The target was acyl carrier protein, with the sequence: MSVEEKVKKIIMDQLGVSAEEVKPEASFVEDLGADSLDLTELIMAMEEEFGVEIDDDDAQKILKVKDAIDYVSNKQ

The starting binder was a nanobody, numbered sequentially along its chain: EVKLVESGGGLVQPGGSLRLSCAASGRTSDILYTGWYRQTPGKQRDLVAGITSRGFTRYGDSVKGRFTISRDNTKNTVYLQMNSLKPEDTAVYYCAAITSAGGSPFYYDYWGQGTQVTVSS

Computed backbone of the complex, before any changes:
Amino acid sequence: MSVEEKVKKIIMDQLGVSAEEVKPEASFVEDLGADSLDLTELIMAMEEEFGVEIDDDDAQKILKVKDAIDYVSNKQ
Amino acid sequence: EVKLVESGGGLVQPGGSLRLSCAASGRTSDILYTGWYRQTPGKQRDLVAGITSRGFTRYGDSVKGRFTISRDNTKNTVYLQMNSLKPEDTAVYYCAAITSAGGSPFYYDYWGQGTQVTVSS
Repeated sequence: MSVEEKVKKIIMDQLGVSAEEVKPEASFVEDLGADSLDLTELIMAMEEEFGVEIDDDDAQKILKVKDAIDYVSNKQ
Repeated sequence: EVKLVESGGGLVQPGGSLRLSCAASGRTSDILYTGWYRQTPGKQRDLVAGITSRGFTRYGDSVKGRFTISRDNTKNTVYLQMNSLKPEDTAVYYCAAITSAGGSPFYYDYWGQGTQVTVSS
């Protein structure tokens, strides 16, 4: 699976949302209903899947689906 | 800054209903998400229901079909309608909000002090 496909799957699994809802411009909080715990768990799931470490400063910039995809893509 | 005050808790018989209110004051236009959480002694807080500024709702598995979250923007109040209550729903219910000030990448969490719901014969 591509990076984009893997990131979307993580988001769908963690937030319980459909593939149709996981659009690049969708906000985790405003559009997908993530709370603070969901955001933490999403970051941890991305770190585990891609073997990266996402520090607090970088995590704060991951607000939309596209941000997560771009972050991981730039680290691979 | 946002202040949240919960109300509407109390004692109810199994099968009964309650409506909880979470009234927000302060910079309420910054609120992106309001959620209801519950906690029993010795356990972690569990998501009950959440509603976003854009109207998306979500529910914990154990309350789907029984609880409904809604929002009245004219009163800056989020409601949790709890129907078909069970003894297992006994908990302290907390309201929480996630905010973001314009131009800031930071999210801020605000919590109320909680309201007790007891479901007992």

No binding was measured; every structure and outcome described here came from computational prediction.

## Step 1: F106Y

One would expect the F106Y variant to bind more weakly than the starting design, which remained the running best. Phe106, in the binder's CDR3 loop, had rested against target Gln60. Tyrosine added only a hydroxyl group, yet the variant could not be placed reliably on the target, and the contacts offered no clear reason.

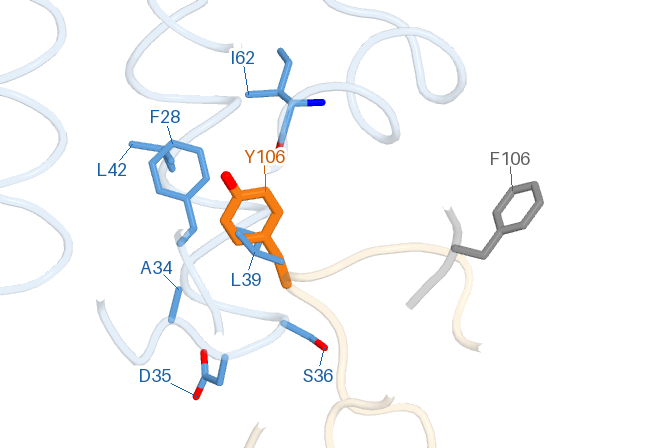
F106Y laid onto the earlier design's pose, with the old side chain gray, the new one orange and target residues, including Asp35, Ser36 and Leu39, blue. Each close-up shows one of several predicted models, with close polar atoms joined by dashes; the discussion ignores those that don't recur across predictions.

## Step 2: R58N+F106Y

In summary, R58N+F106Y was a predicted setback. Arg58, in the binder's CDR2, had formed a salt bridge with target Asp38 and a hydrogen bond to the backbone of target Gly33. Neutral asparagine could not supply that salt bridge, and no dependable binding mode emerged. Since F106Y was unfavorable alone, the effect of R58N remained uncertain.

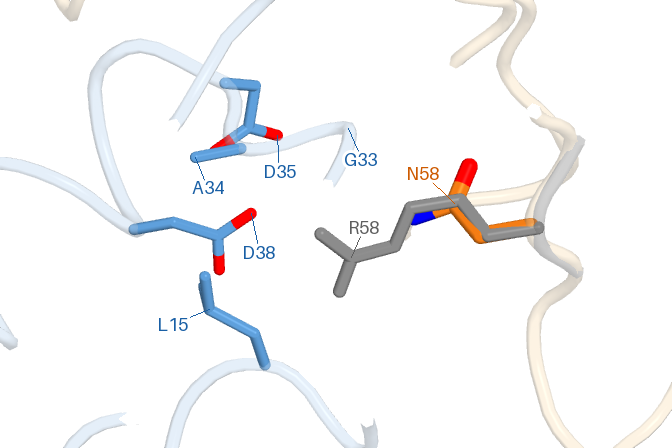
R58N overlaid on the earlier pose, with target Leu15, Gly33 and Asp38.

## Step 3: Y33F

With Y33F in the binder, affinity was predicted to fall. Tyr33, in CDR1, had lain against target Gly33 and Asp35. Phenylalanine kept the ring without its hydroxyl, and the variant's placement was uncertain. Although the hydroxyl had made no identified hydrogen bond to the target, a polar tip may have suited these acidic surroundings.

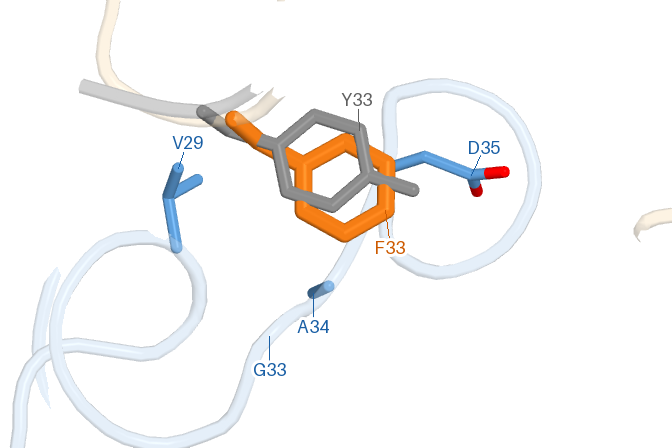
Y33F beside target Val29, Gly33, Ala34 and Asp35.

## Step 4: R58G

R58G left predicted affinity greatly diminished versus the running best. Glycine removed the entire side chain through which binder Arg58 had engaged target Gly33 and Asp38, and no convincing complex resulted. This isolated change suggested that the arginine was an anchor, although added flexibility in CDR2 could also have contributed.

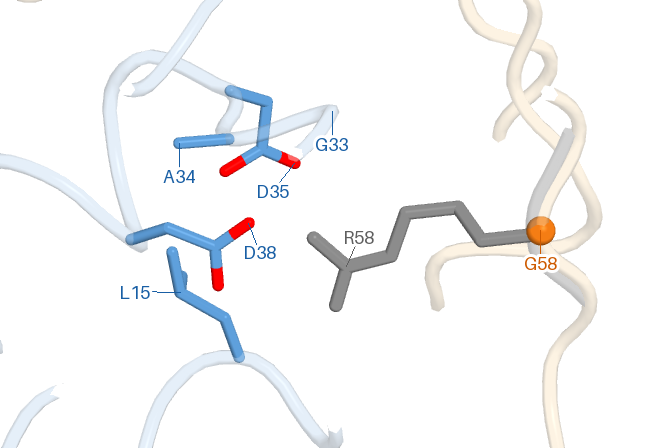
R58G superimposed on the earlier pose, near target Gly33, Asp35 and Asp38.

## Step 5: F56I

The F56I variant was expected to bind far more tightly, and it became the running best. Phe56, in CDR2, had leaned on target Leu32 and Gly33, whereas Ile56 met target Asp31. Binder Tyr33 also lost its contact with target Gly33. The smaller, branched side chain may have fitted this stretch of the target more comfortably than a rigid ring, but the contacts alone did not explain so large a gain.

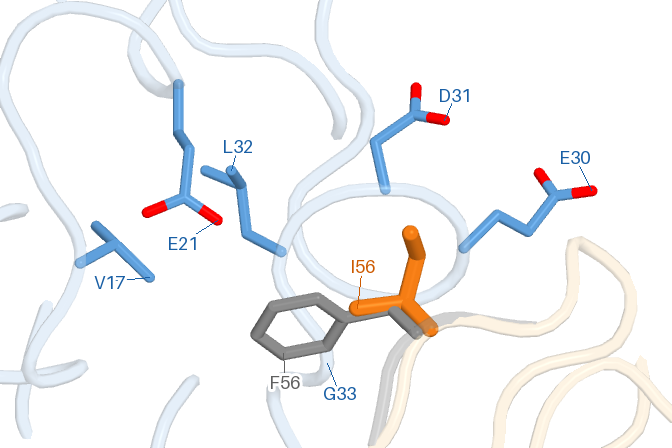
F56I with target Glu30, Asp31, Leu32 and Gly33.

## Step 6: S53H

S53H amounted to a large computed setback. Ser53, in CDR2, had only grazed target Glu30, and the histidine variant found no well-defined position. With so little contact to lose, the likelier difficulty was fitting an imidazole ring where a small side chain had been.

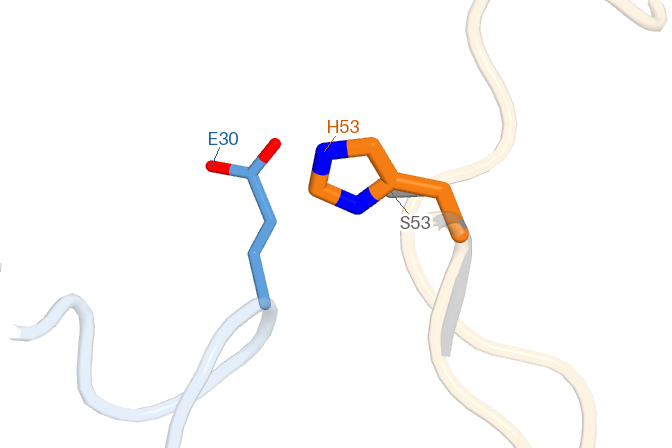
S53H laid onto the earlier pose, next to target Glu30.

## Step 7: Y33R+R58N

When the binder carried Y33R+R58N, its modelled affinity fell sharply. Binder Tyr33 had touched target Asp35, while binder Arg58 had held target Gly33 and Asp38. The new contacts could not be established. Losing the salt bridge was a plausible cause, given R58G, but this step could not separate the two changes.

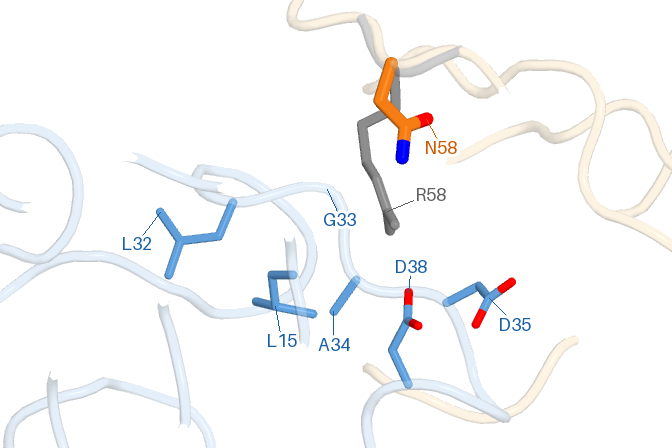
R58N on the earlier pose, among target Leu15, Leu32, Gly33 and Asp38.

## Step 8: Y33R+R54H

For Y33R+R54H, predicted affinity improved over the running best, and both changes were carried forward with F56I. In CDR1, Arg33 kept the tyrosine's contact with target Asp35, reached target Val29 and donated a hydrogen bond to the backbone of target Gly33. In CDR2, Arg54 had formed salt bridges with target Glu30 and Asp31; His54 hydrogen-bonded to both instead and stayed against Glu30. Binder Arg58 also gained a hydrogen bond to the backbone of target Leu15.

In effect, a positive charge moved from one binder loop to another, while the target's acidic pair kept a polar partner. That arrangement may have explained the gain, though neither change was tried alone.

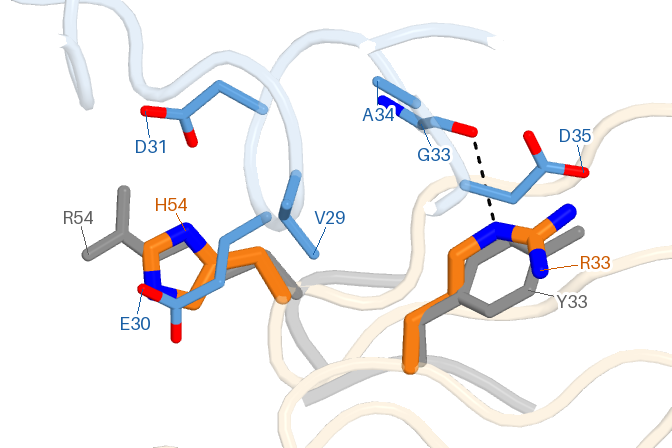
Y33R+R54H with target Val29, Glu30, Asp31, Gly33 and Asp35.

## Step 9: I56K

One would expect the I56K variant to bind much more weakly than the running best. Binder Ile56 had sat against target Asp31, a possible partner for lysine, yet no trustworthy arrangement appeared. The site seemed to favor compact nonpolar packing over a long, flexible side chain whose charge is costly to shield from water.

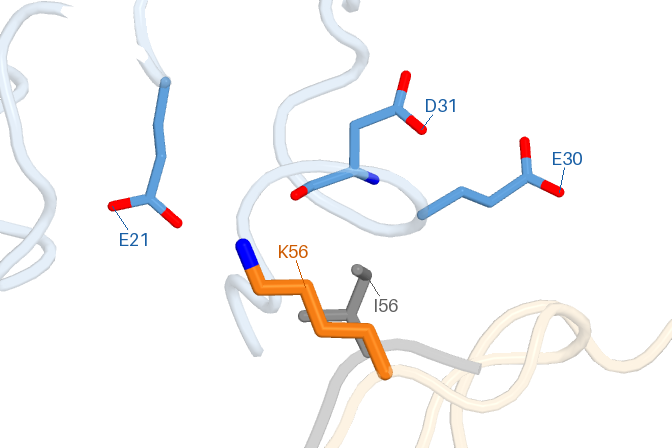
I56K overlaid on the earlier pose, near target Glu21, Glu30 and Asp31.

## Step 10: R58V+P105Y

The prediction for R58V+P105Y was a major setback, with the binder's orientation unresolved. Valine could reproduce neither the hydrogen bonds from binder Arg58 to the target backbone at Leu15 and Gly33 nor its salt bridge with target Asp38. Pro105, in CDR3, had merely brushed target Gln60 and Leu63. Either change could have been responsible.

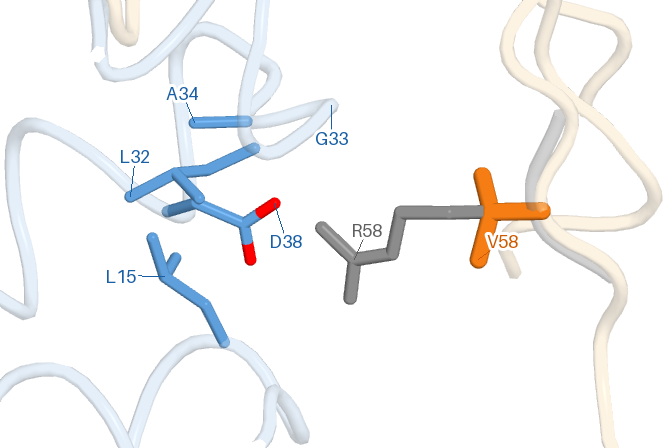
R58V superimposed on the earlier pose, with target Leu15, Gly33 and Asp38.

## Step 11: T52I

With T52I, the binder's affinity was predicted to drop steeply. Thr52, in CDR2, had nestled against target Glu30 and hydrogen-bonded to its backbone. The isoleucine variant gave no reliable complex. Larger and lacking a hydroxyl, the new side chain probably crowded the target's backbone while depriving it of a polar partner.

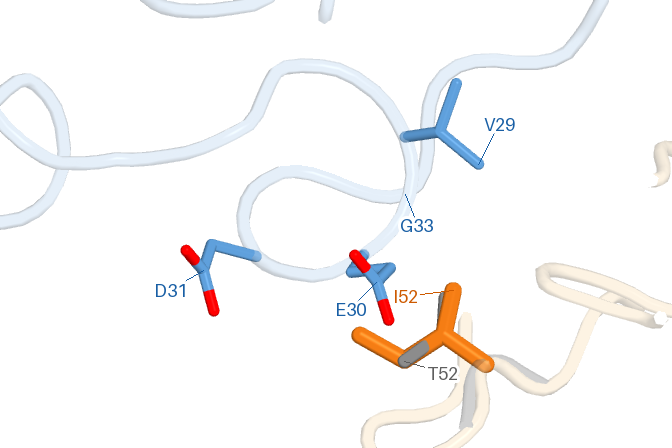
T52I on the earlier pose, beside target Val29, Glu30, Asp31 and Gly33.

## Step 12: F106L

F106L retained roughly the predicted affinity of the running best and was not carried forward. Binder Leu106 preserved the phenylalanine's contact with target Gln60 and added one with target Leu63, to no evident benefit. An aromatic ring thus seemed unnecessary here; taken with F106Y, the result suggested a preference for a nonpolar side chain.

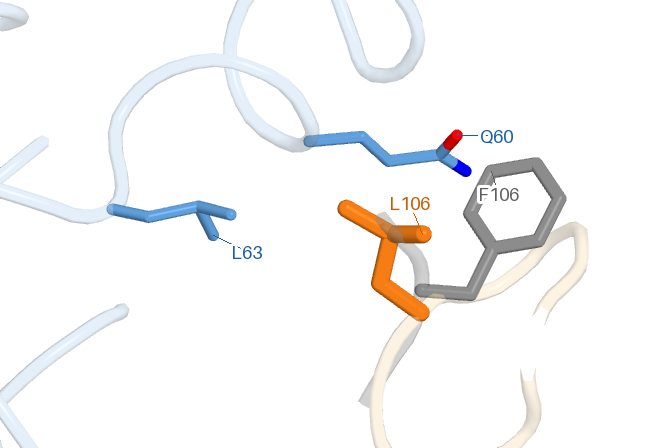
F106L with target Gln60 and Leu63.

## Step 13: S53M+H54Y

The S53M+H54Y variant was expected to bind far more weakly than the running best. By this stage binder Ser53 was hydrogen-bonded to target Glu30, and binder His54 to target Glu30 and Asp31. Both replacements were bulkier, and methionine offered no side-chain donor. They probably disturbed this polar network, although the complex was too uncertain to show how.

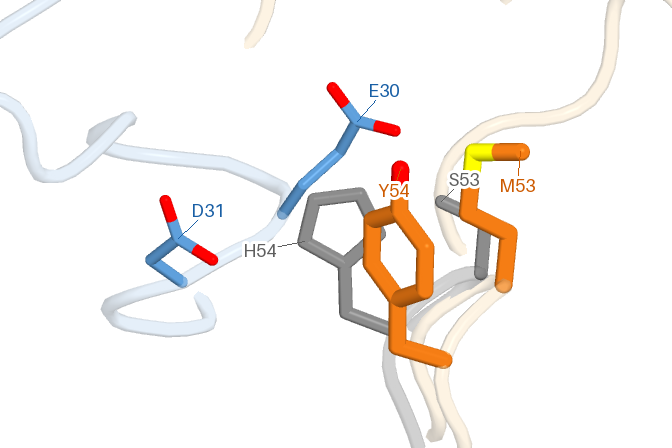
S53M+H54Y laid onto the earlier pose, with target Glu30 and Asp31.

## Step 14: R33K+S53Y

In summary, R33K+S53Y was a severe predicted setback. Lysine kept the charge of binder Arg33, which had engaged target Val29, Gly33 and Asp35, but lacked its flat guanidinium group. Tyrosine put a large ring where binder Ser53 had bonded to target Glu30. No clear binding mode remained. Crowding would be consistent with S53H, but the lysine's share was unknown.

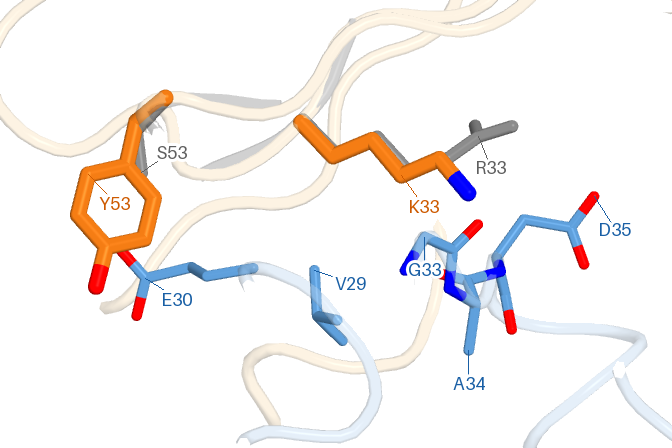
R33K+S53Y overlaid on the earlier pose, near target Val29, Glu30, Gly33 and Asp35.

## Step 15: R33V+I56G

When the binder carried R33V+I56G, its computed affinity fell a long way. Valine lacked the reach and the donor groups with which binder Arg33 had bonded to target Gly33, and glycine removed the side chain that had met target Asp31. The variant could not be positioned with confidence, and either loss may have mattered.

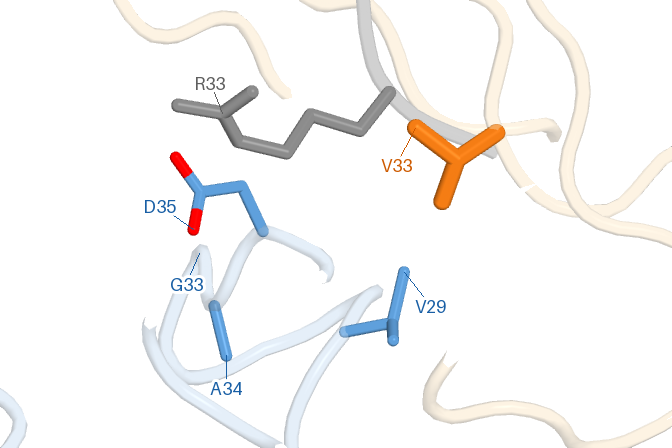
R33V beside target Val29, Gly33, Ala34 and Asp35.

## Step 16: I98R+D109N

I98R+D109N left modelled affinity far below that of the running best. In CDR3, Ile98 had pressed against target Asp35, and Asp109 had hydrogen-bonded to target Ser36. Both changes made the binder more positive, yet no credible fit to the acidic target emerged. Arginine may have been too long, or asparagine a poorer hydrogen-bond acceptor.

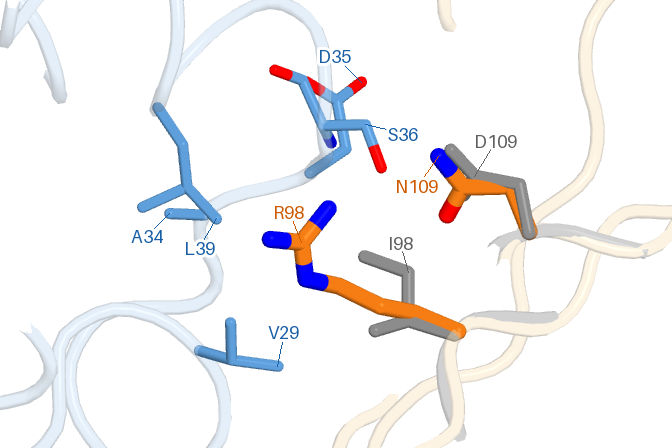
I98R+D109N on the earlier pose, with target Asp35, Ser36 and Leu39.

## Step 17: P105Y

One would expect the P105Y variant to bind much less tightly than the running best. Binder Pro105 had only skimmed target Gln60 and Leu63, and the variant's contacts were indeterminate. Proline restricts the backbone, so it may have shaped CDR3, or tyrosine may simply not have fitted. The loss in step 10 therefore could not be assigned to R58V alone.

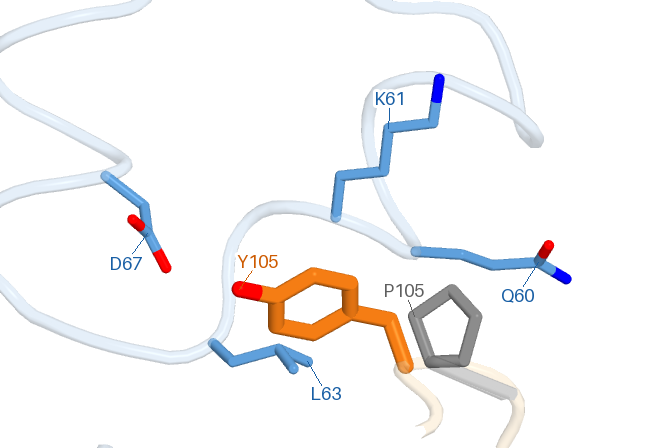
P105Y superimposed on the earlier pose, near target Gln60, Lys61, Leu63 and Asp67.

## Step 18: S53Y+I98F

S53Y+I98F amounted to a large predicted setback. Aromatic rings replaced binder Ser53, a hydrogen-bond partner of target Glu30, and binder Ile98, which had adjoined target Asp35. The variant had no secure placement. Excess bulk was a reasonable explanation, though it could have acted at either site.

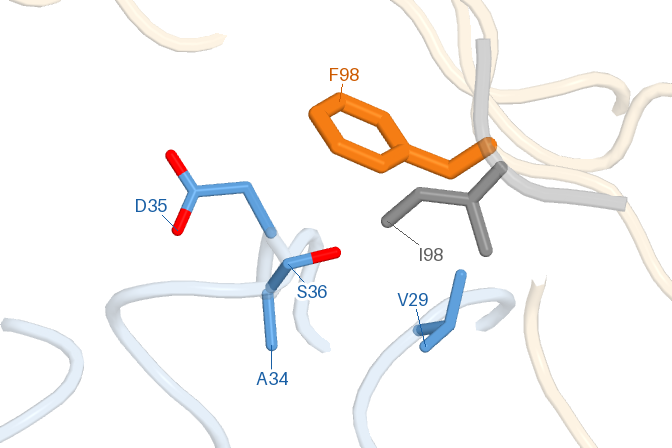
I98F with target Val29, Ala34, Asp35 and Ser36.

## What the predictions favored

The best design was that of step 8, F56I+Y33R+R54H, which was predicted to bind far better than the start, with an interface modelled at moderate confidence. Its sequence was: EVKLVESGGGLVQPGGSLRLSCAASGRTSDILRTGWYRQTPGKQRDLVAGITSHGITRYGDSVKGRFTISRDNTKNTVYLQMNSLKPEDTAVYYCAAITSAGGSPFYYDYWGQGTQVTVSS

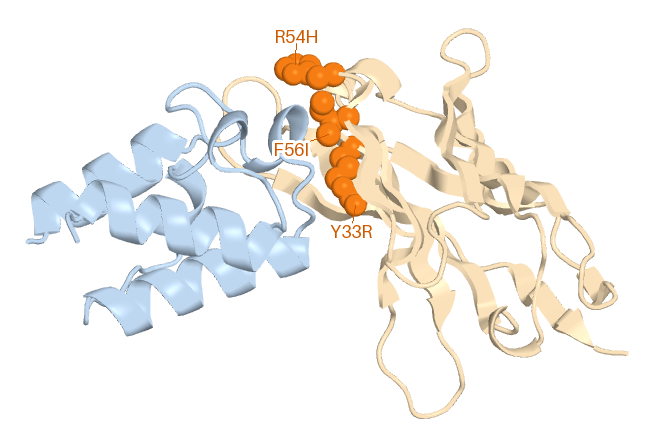
The whole final complex, with the target pale blue, the binder pale orange and the side chains from Y33R, R54H and F56I as orange spheres.

The predictions favored a binder that met the target's acidic stretch from Glu30 to Asp38 with well-placed hydrogen-bond donors. Binder Arg58 paired with target Asp38 and bonded to the target backbone, while binder Arg33 and His54, supported only as a pair, engaged the region from target Val29 to Asp35. Small hydroxyl side chains at binder positions 52 and 53 suited target Glu30. At binder position 56, isoleucine did much better than either phenylalanine or lysine.

In CDR3, the favored design kept Ile98, Pro105 and Asp109, and position 106 accepted phenylalanine or leucine. Other contacts went untested: binder Leu32 against target Glu30, framework Tyr37 bonded to target Asp35, and binder Tyr107 against the target's nonpolar Val29, Leu39 and Leu63.

The predictions argued against removing binder Arg58, enlarging the side chains at binder positions 52 and 53, or placing tyrosine at 105 or 106. They also gave no support to adding positive charge merely because an acidic residue lay nearby: on this target, a side chain appeared to need the appropriate size and reach as well.